The starting design, an antibody Fv directed at integration host factor subunit beta from Rhodopseudomonas palustris, had no well-defined position on its target. Every structure and binding outcome described here was computed rather than measured.

Target sequence: MIKSELVQRIAEHNPHLYQRDVENIVNAILDEIVDALARGDRVELRGFGAFSVKHRPARAGRNPRTGAHVPVDQKSVPFFKTGKEMRERLNREPGNTDTGA

Starting design: VH: QVQLQQSGPRLVRPSQTLSLTCAISGDSVSNKTVFWSWIRQSPSRGLEWLGRTILAGKVYNDYAVSVKSRITVNPDTSRNQFTLQLNSVTPEDTALYYCARENRDPSPGLEGAFDYWGQGTLVTVSS VL: QSALTQPASVSGSPGQSITISCTGTSSDVRYFNYVNWYQQHPDKAPKVLLYENSKRPSGVSSRFSGSKSGNTASLTISGLQAEDQADYHCSSTASLTEHVFGGGTKLTVL

The predicted pose of the binder on its target:
């Protein structure tokens, strides 16, 4: 599912809203998350999960083709950790095939 | 081609209910890509949006704060029309009343604009 | 009063350009505001001239252009013609669902 399809689905469930306003709200939510992460802040969404930034320090590495030393710059990487409610929905008990028996 | 045809009384007494009808041809009142709106115009206040309806599974309405306690807008699928009821009118409600179609969906464009209007009905509220 | 402020009248001579302003209040910053413009000739219903600040419907002359900066929208009519003599209304949203109109501007072609 791509962003335009998400916007369309939300608009269909909210007929009193313009599709352009639904799109703007979706974009604003995403932009606020990005802006917070860019500041190094954490975004906690109760019942959903948390976004944070992990930093990888600068280090020396190797070109895997030549073996030559190359610098590997420090990186900031976005990280998402699911909340309990989402994790439970994603990990329904495996092997439960409820045959009615 | 979309056409909006208005009908209703032109004289209403104070404290009574103003009722107008807008018949739709070339579109359906149940078209969920548009809203069906009422707008009025007076010399003292200019154009004034009153409210709207959309039928999408169920009826949804939005009303201007200034008239919210007195207004009802209803779709009628059997007659392909929508109505305005404005309760407890005063001479301040004297105006030229329009029905209009408002686009909700960006396709084919004009989202948020009133692209088709009725002919207008001048309603006088007077004893 | 209207939440959108327009000049009551403007005038211009044929061939000139004129601009009509439409100014909202600061309370509009909480909503995604899109300004529409309508042209209204005497005894006729308004007609969509511009939507979403500057977009022209099919059949509207490119002489009509729009812009928005901050809480002020502008309609510009270039190459003014006699048939442009009309009332011009701006509109926007006061909330996610509520529409408001400006007080209207009477354009006189001299």
């Amino acid at each position: 599912m791509i962003k335009s399809e998400l916007v369309q689905r939300i608009a269909e469930h909210n007929p009193h809203l313009y599709q352009r306003d639904v799109e703007n709200i979706v974009n604003a939510i995403l932009d606020e998350i990005v802006d917070a992460l860019a500041r190094g802040d954490r975004v906690e969404l109760r019942g959903f999960g948390a976004f944070s930034v992990k930093h990888r320090p600068a280090r020396a590495g190797r070109n895997p083709r030549t073996g030559a030393h190359v610098p590997v710059d420090q990186k900031s990487v976005p990280f998402f950790k699911t909340g309990k409610e989402m994790r439970e929905r994603l990990n329904r008990e495996p092997g439960n095939t409820d045959t009615g028996a | 081609q979309v056409q909006l045809q208005q009908s209703g009384p032109r004289l209403v007494r104070p404290s009574q209910t103003l009722s107008l009808t807008c018949a739709i041809s070339g579109d359906s009142v149940s078209n969920k890509t548009v809203f069906w709106s009422w707008i009025r115009q007076s010399p003292s206040r200019g154009l004034e949006w009153l409210g709207r309806t959309i039928l999408a599974g169920k009826v949804y309405n939005d009303y201007a704060v200034s008239v919210k306690s007195r207004i009802t807008v209803n779709p009628d699928t059997s007659r392909n029309q929508f109505t305005l009821q404005l309760n407890s009118v005063t001479p301040e409600d004297t105006a030229l009343y329009y029905c209009a179609r408002e686009n909700r969906d960006p396709s084919p464009g004009l989202e948020g604009a009133f692209d088709y209007w009725g002919q207008g009905t001048l309603v006088t509220v007077s004893s | 009063q209207s939440a959108l402020t327009q000049p009551a009248s403007v005038s211009g001579s044929p061939g000139q350009s004129i601009t009509i302003s439409c100014t909202g209040t600061s309370s509009d910053v909480r909503y995604f505001n899109y300004v529409n413009w309508y042209q209204q000739h005497p005894d006729k219903a308004p007609k969509v001239l511009l939507y979403e600040n500057s977009k022209r419907p099919s059949g509207v002359s490119s002489r009509f252009s729009g812009s928005k900066s901050g809480n002020t929208a502008s309609l510009t009519i270039s190459g003014l013609q006699a048939e442009d003599q009309a009332d011009y209304h701006c509109s926007s949203t006061a909330s996610l669902t509520e529409h408001v109109f400006g007080g209207g501007t009477k354009l006189t072609v001299l």

Binder residues carry H: or L: for the heavy or light chain, each numbered sequentially, while target residues have no prefix. Each trial was compared with the parent sequence, the best design up to that point.

## Trial 1: L:N33K and L:T93Q

In the variant carrying L:N33K and L:T93Q, the binder's predicted hold on the target was stronger. A defined pose emerged, with L:K33 in CDR-L1 hydrogen-bonding to N24, and L:Q93 in CDR-L3 lying against Y18 and hydrogen-bonding to R20 and D21. The longer polar side chains may have reached this helix more readily. Both mutations were carried forward.

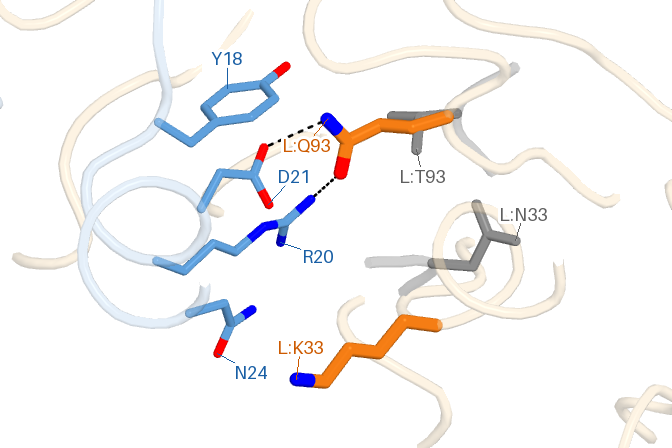
L:T93Q and L:N33K, with old side chains in gray, new ones in orange and target residues Y18, R20, D21 and N24 in blue. Each close-up shows one of several predicted models, with close polar atoms joined by dashes; a bond that most other predictions lack is treated as absent in the text.

## Trial 2: H:P106S

With H:P106S in CDR-H3, the modelled complex seemed about as tightly bound. Proline had rested against Q19, whereas serine only grazed it. Elsewhere, H:R104 gained a hydrogen bond to the N14 backbone and L:K33 settled against N24, perhaps compensating. The mutation was not retained.

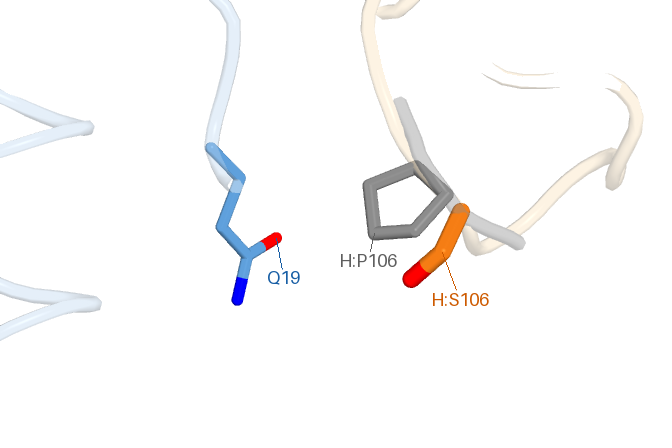
H:P106S beside target residue Q19.

## Trial 3: H:E102D and H:G112D

With H:E102D and H:G112D in CDR-H3, predicted binding was probably weaker than for the parent sequence, which was kept. H:D102 preserved the hydrogen bond to Y18. Where glycine had only brushed the target, H:D112 hydrogen-bonded to Y18 and formed a salt bridge with R20. However, neighbouring H:E111 lost its packing against Y18 and backbone-mediated hydrogen bonds with Q19 and R20, which may have outweighed those gains.

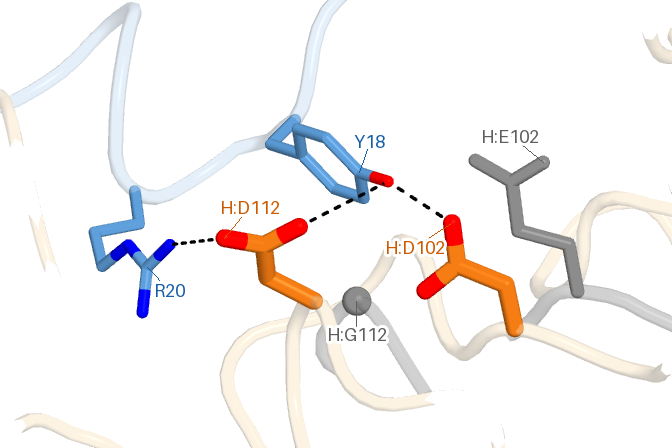
H:G112D and H:E102D with target residues Y18 and R20.

## Trial 4: L:Q93T

Introducing L:Q93T into the parent sequence loosened its predicted grip. Glutamine had engaged Y18, R20 and D21, and with the shorter, branched threonine the binder could no longer be placed reliably. L:K33 alone thus appeared insufficient to define the pose, and L:Q93 stayed.

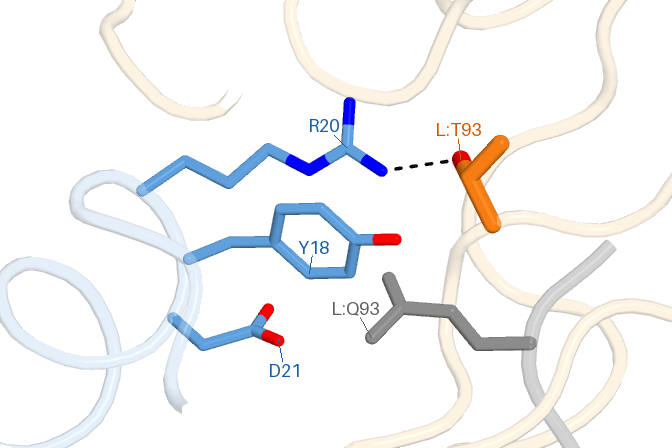
L:Q93T with target residues Y18, R20 and D21.

## Trial 5: H:F35I, H:P106S, L:L96K and L:H99L

Under H:F35I, H:P106S, L:L96K and L:H99L, predicted binding was far worse, with no dependable pose, and the set was discarded. H:F35 in CDR-H1 had covered P15, H16 and Y18. In CDR-L3, L:L96 had touched L17, D21 and I25, and L:H99 had hydrogen-bonded to Y18. Removing rings or placing a charge beside hydrophobic residues could explain the loss, but only H:P106S had been tested alone, with little effect.

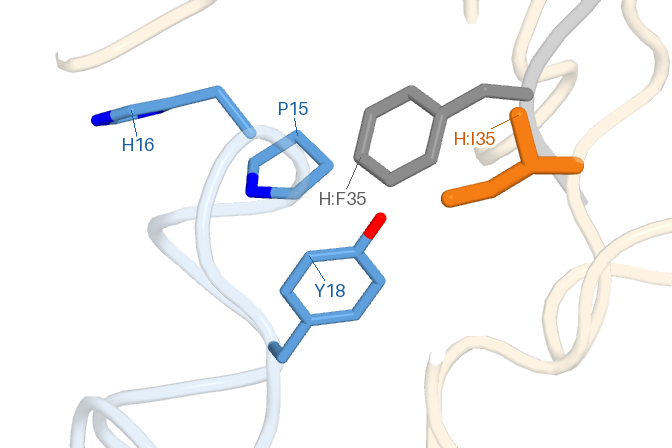
H:F35I with target residues P15, H16 and Y18.

## Trial 6: H:F35T, H:R104H, L:Q93W and L:H99W

In the variant combining H:F35T, H:R104H, L:Q93W and L:H99W, the computed hold was far weaker and the pose uncertain. H:R104 had hydrogen-bonded to the backbone of A11, P15 and L17, while the other three residues had surrounded Y18. Bulky tryptophans may have crowded that site, although the individual effects could not be separated. None was kept.

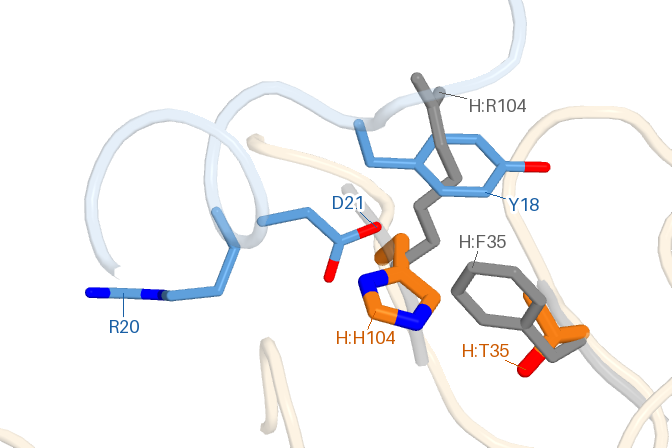
H:R104H and H:F35T, with the old binder laid onto the new pose and target residues Y18, R20 and D21 drawn.

## Trial 7: H:A56W

With H:A56W in CDR-H2, the predicted complex seemed about as tightly bound. Tryptophan kept alanine's contact with P15 and reached E12, hydrogen-bonding to its backbone, while H:R104 lost its bond to the L17 backbone. The position apparently had room for bulk without benefiting from it, and alanine remained.

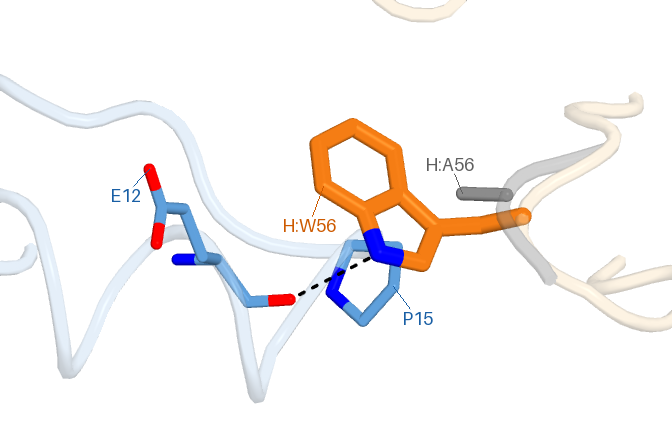
H:A56W with target residues E12 and P15.

## Trial 8: H:R52N and L:Y34W

With H:R52N and L:Y34W in place, predicted binding was far weaker than for the parent sequence, and no reliable pose remained. H:R52 in CDR-H2 had hydrogen-bonded to the H16 backbone, and L:Y34 in CDR-L1 had flanked R20 and hydrogen-bonded to N24. Either asparagine's shorter reach or tryptophan's bulk and lack of a hydroxyl could have been responsible. Both mutations were dropped.

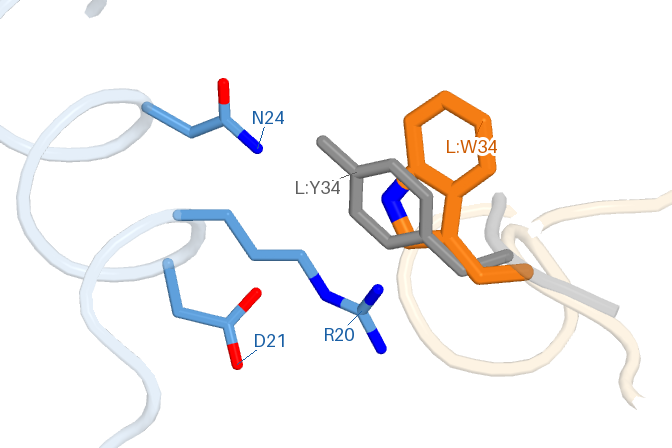
L:Y34W with target residues R20, D21 and N24.

## Trial 9: H:R104K

Grafting H:R104K onto the parent sequence slightly improved its predicted grip. Lysine stayed against P15 but lacked arginine's hydrogen bonds to the backbone of A11, P15 and L17, so the contacts did not explain the gain. The mutation was carried forward.

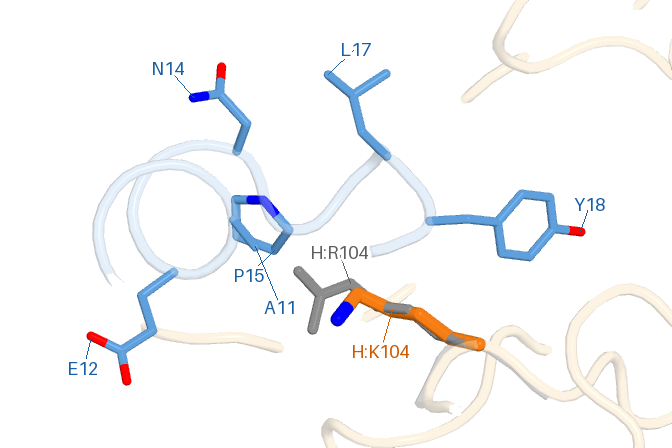
H:R104K with target residues A11, E12, N14, P15, L17 and Y18.

## Trial 10: H:K104R and L:F32M

Under H:K104R and L:F32M, predicted binding was essentially unaffected. Arginine recovered its bonds to the target backbone and lay against P15 and Y18, while neither L:F32 nor L:M32 made a persistent contact. The two basic residues seemed nearly interchangeable at this CDR-H3 position, and the parent sequence stood.

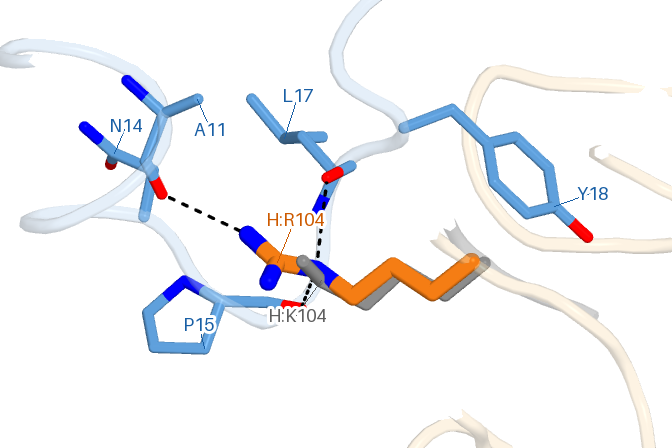
H:K104R with target residues A11, N14, P15, L17 and Y18.

## Trial 11: H:E102T, H:K104R, H:D105Y and H:P106S

In the variant with H:E102T, H:K104R, H:D105Y and H:P106S, all in CDR-H3, the predicted hold was stronger. H:T102 preserved the hydrogen bond to Y18, and H:R104 bonded to the backbone of A11, N14, P15 and L17 while pairing its own backbone with that of Q19. H:Y105 lay against A11 and Q19, where aspartate had made no lasting contact, and H:S106 hydrogen-bonded to Q19 through both backbone and side chain. H:F35 and H:I54 also gained contact with P15.

Replacing proline frees a backbone amide, which together with the new aromatic surface may have fitted the loop around Q19. H:P106S had been neutral alone, however, and this trial isolated no single cause. All four mutations were carried forward.

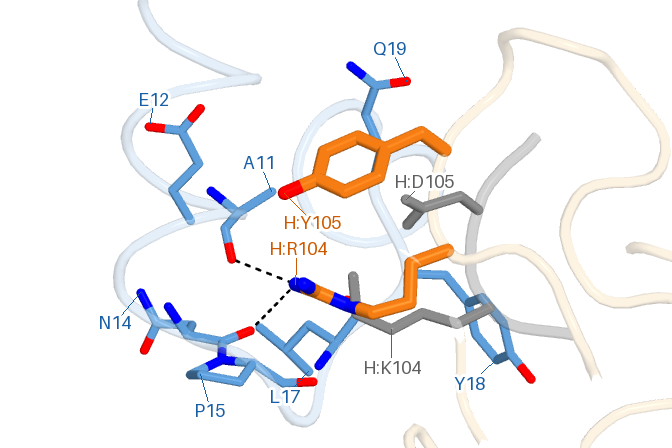
H:K104R and H:D105Y with target residues including A11, P15, Y18 and Q19.

## Trial 12: H:T102E, H:S106P, L:K33N and L:Q93T

With the reversions H:T102E, H:S106P, L:K33N and L:Q93T, the modelled complex seemed far more loosely bound, and none was adopted. H:E102 still bonded to Y18, but H:P106 merely rested against Q19, L:N33 let go of N24, and L:T93 kept only the bond to R20. The thinner polar network probably contributed to the loss. This variant differed from the starting design only by H:D105Y yet had a defined pose, suggesting that the tyrosine helped seat the binder.

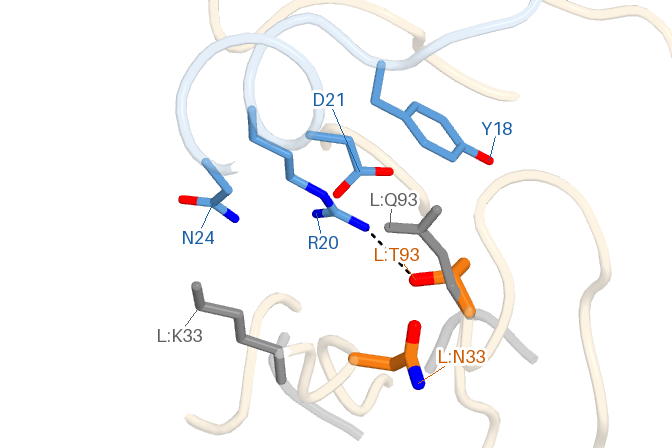
L:Q93T and L:K33N with target residues Y18, R20, D21 and N24.

## Trial 13: L:Y31I and L:S95N

With L:Y31I and L:S95N in place, predicted binding was about the same as for the parent sequence, which was retained. Neither position, in CDR-L1 and CDR-L3 respectively, engaged the target consistently before or after, which probably explained the tolerance.

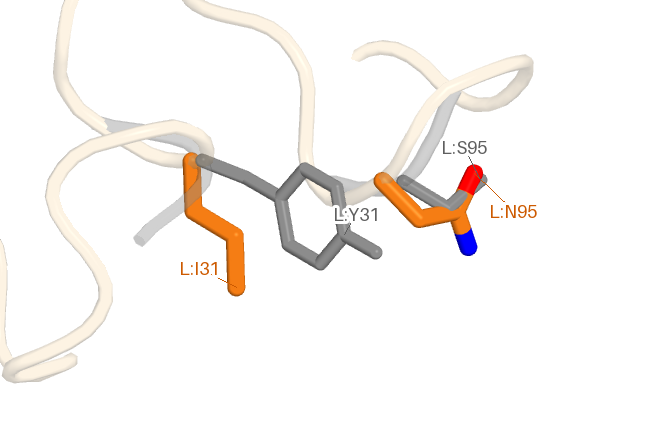
L:Y31I and L:S95N, with no target residue close enough to be drawn.

## Trial 14: H:G112I and L:H99I

Grafting H:G112I and L:H99I onto the parent sequence loosened its computed grip. H:I112 pressed against Y18 and R20, which glycine had scarcely reached, but L:I99 lost histidine's hydrogen bond and most of its contact with Y18. H:S106 also lost its bonds to Q19, and H:F35 its contact with P15. Loop displacement, the missing polar partner for Y18, or both may have been responsible. Neither mutation was kept.

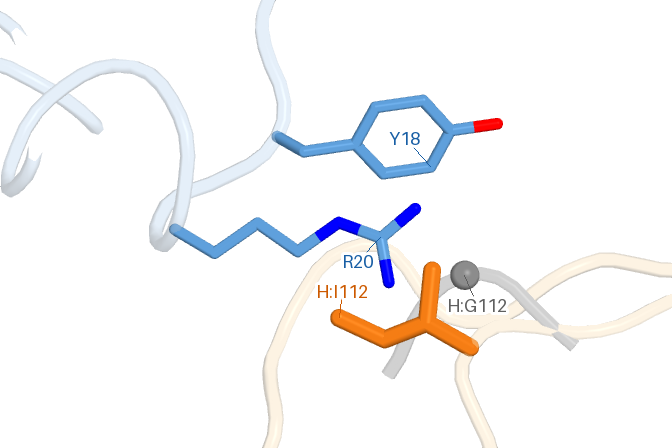
H:G112I with target residues Y18 and R20.

## Trial 15: H:Y105F

Under H:Y105F, predicted binding was essentially unchanged. Phenylalanine maintained the contacts with A11 and Q19 and added E12, suggesting that the ring sufficed without the hydroxyl. Tyrosine remained in the parent sequence.

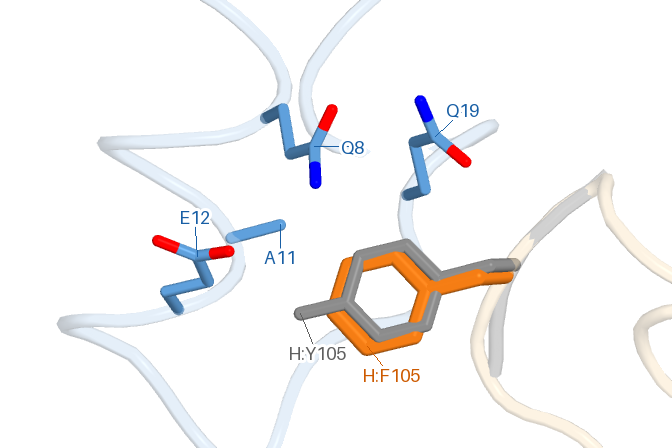
H:Y105F with target residues Q8, A11, E12 and Q19.

## Trial 16: H:F35V, H:N103M, H:E111D and L:T97N

In the variant with H:F35V, H:N103M, H:E111D and L:T97N, the predicted hold was far weaker and the pose unresolved, so the set was rejected. H:N103 and L:T97 had only skimmed Y18 and H16, respectively. The likelier causes, neither tested alone, were losing the H:F35 ring and shortening H:E111, whose side chain had reached the backbone of Q19 and R20.

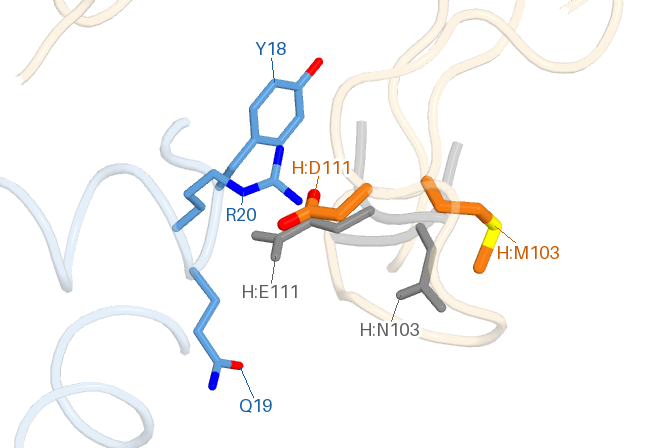
H:E111D and H:N103M with target residues Y18, Q19 and R20.

## The resulting design

The best design came from trial 11 and differed from the start by H:E102T, H:D105Y, H:P106S, L:N33K and L:T93Q. Its predicted binding was far better than that of the starting design, although its interface was modelled with only moderate confidence.

Final design: VH: QVQLQQSGPRLVRPSQTLSLTCAISGDSVSNKTVFWSWIRQSPSRGLEWLGRTILAGKVYNDYAVSVKSRITVNPDTSRNQFTLQLNSVTPEDTALYYCARTNRYSSPGLEGAFDYWGQGTLVTVSS VL: QSALTQPASVSGSPGQSITISCTGTSSDVRYFKYVNWYQQHPDKAPKVLLYENSKRPSGVSSRFSGSKSGNTASLTISGLQAEDQADYHCSSQASLTEHVFGGGTKLTVL

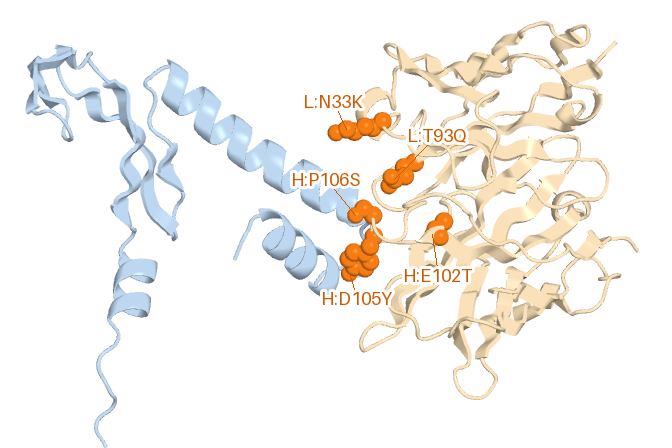
The whole final complex, with the target in pale blue, the binder in pale orange and side chains that differ from the start as orange spheres.

The predictions favored a binder that enclosed the target loop from P15 to Y18 and supplied polar partners to the following helix. Around Y18, this meant aromatic H:F35 and hydrogen-bonding side chains at H:T102 and L:H99, while long, basic H:R52 and H:R104 reached the loop backbone, with lysine also tolerated at the latter. Along the helix, glutamine at L:Q93 had the clearest individual support. It was accompanied by acidic H:E111 and L:E52 at R20, the donors L:K33 and L:Y34 at N24, and hydrophobic L:L96 beside L17 and D21. At Q19, the favored arrangement paired an aromatic ring at H:Y105 with small, polar H:S106.

The predictions argued against shortening L:Q93 to threonine and, on the evidence of combined mutations only, against replacing the rings around Y18, shortening side chains that reached the target backbone, or enlarging H:G112. Added contacts were not enough in themselves, and the favored designs kept the existing network from Y18 to R20 intact.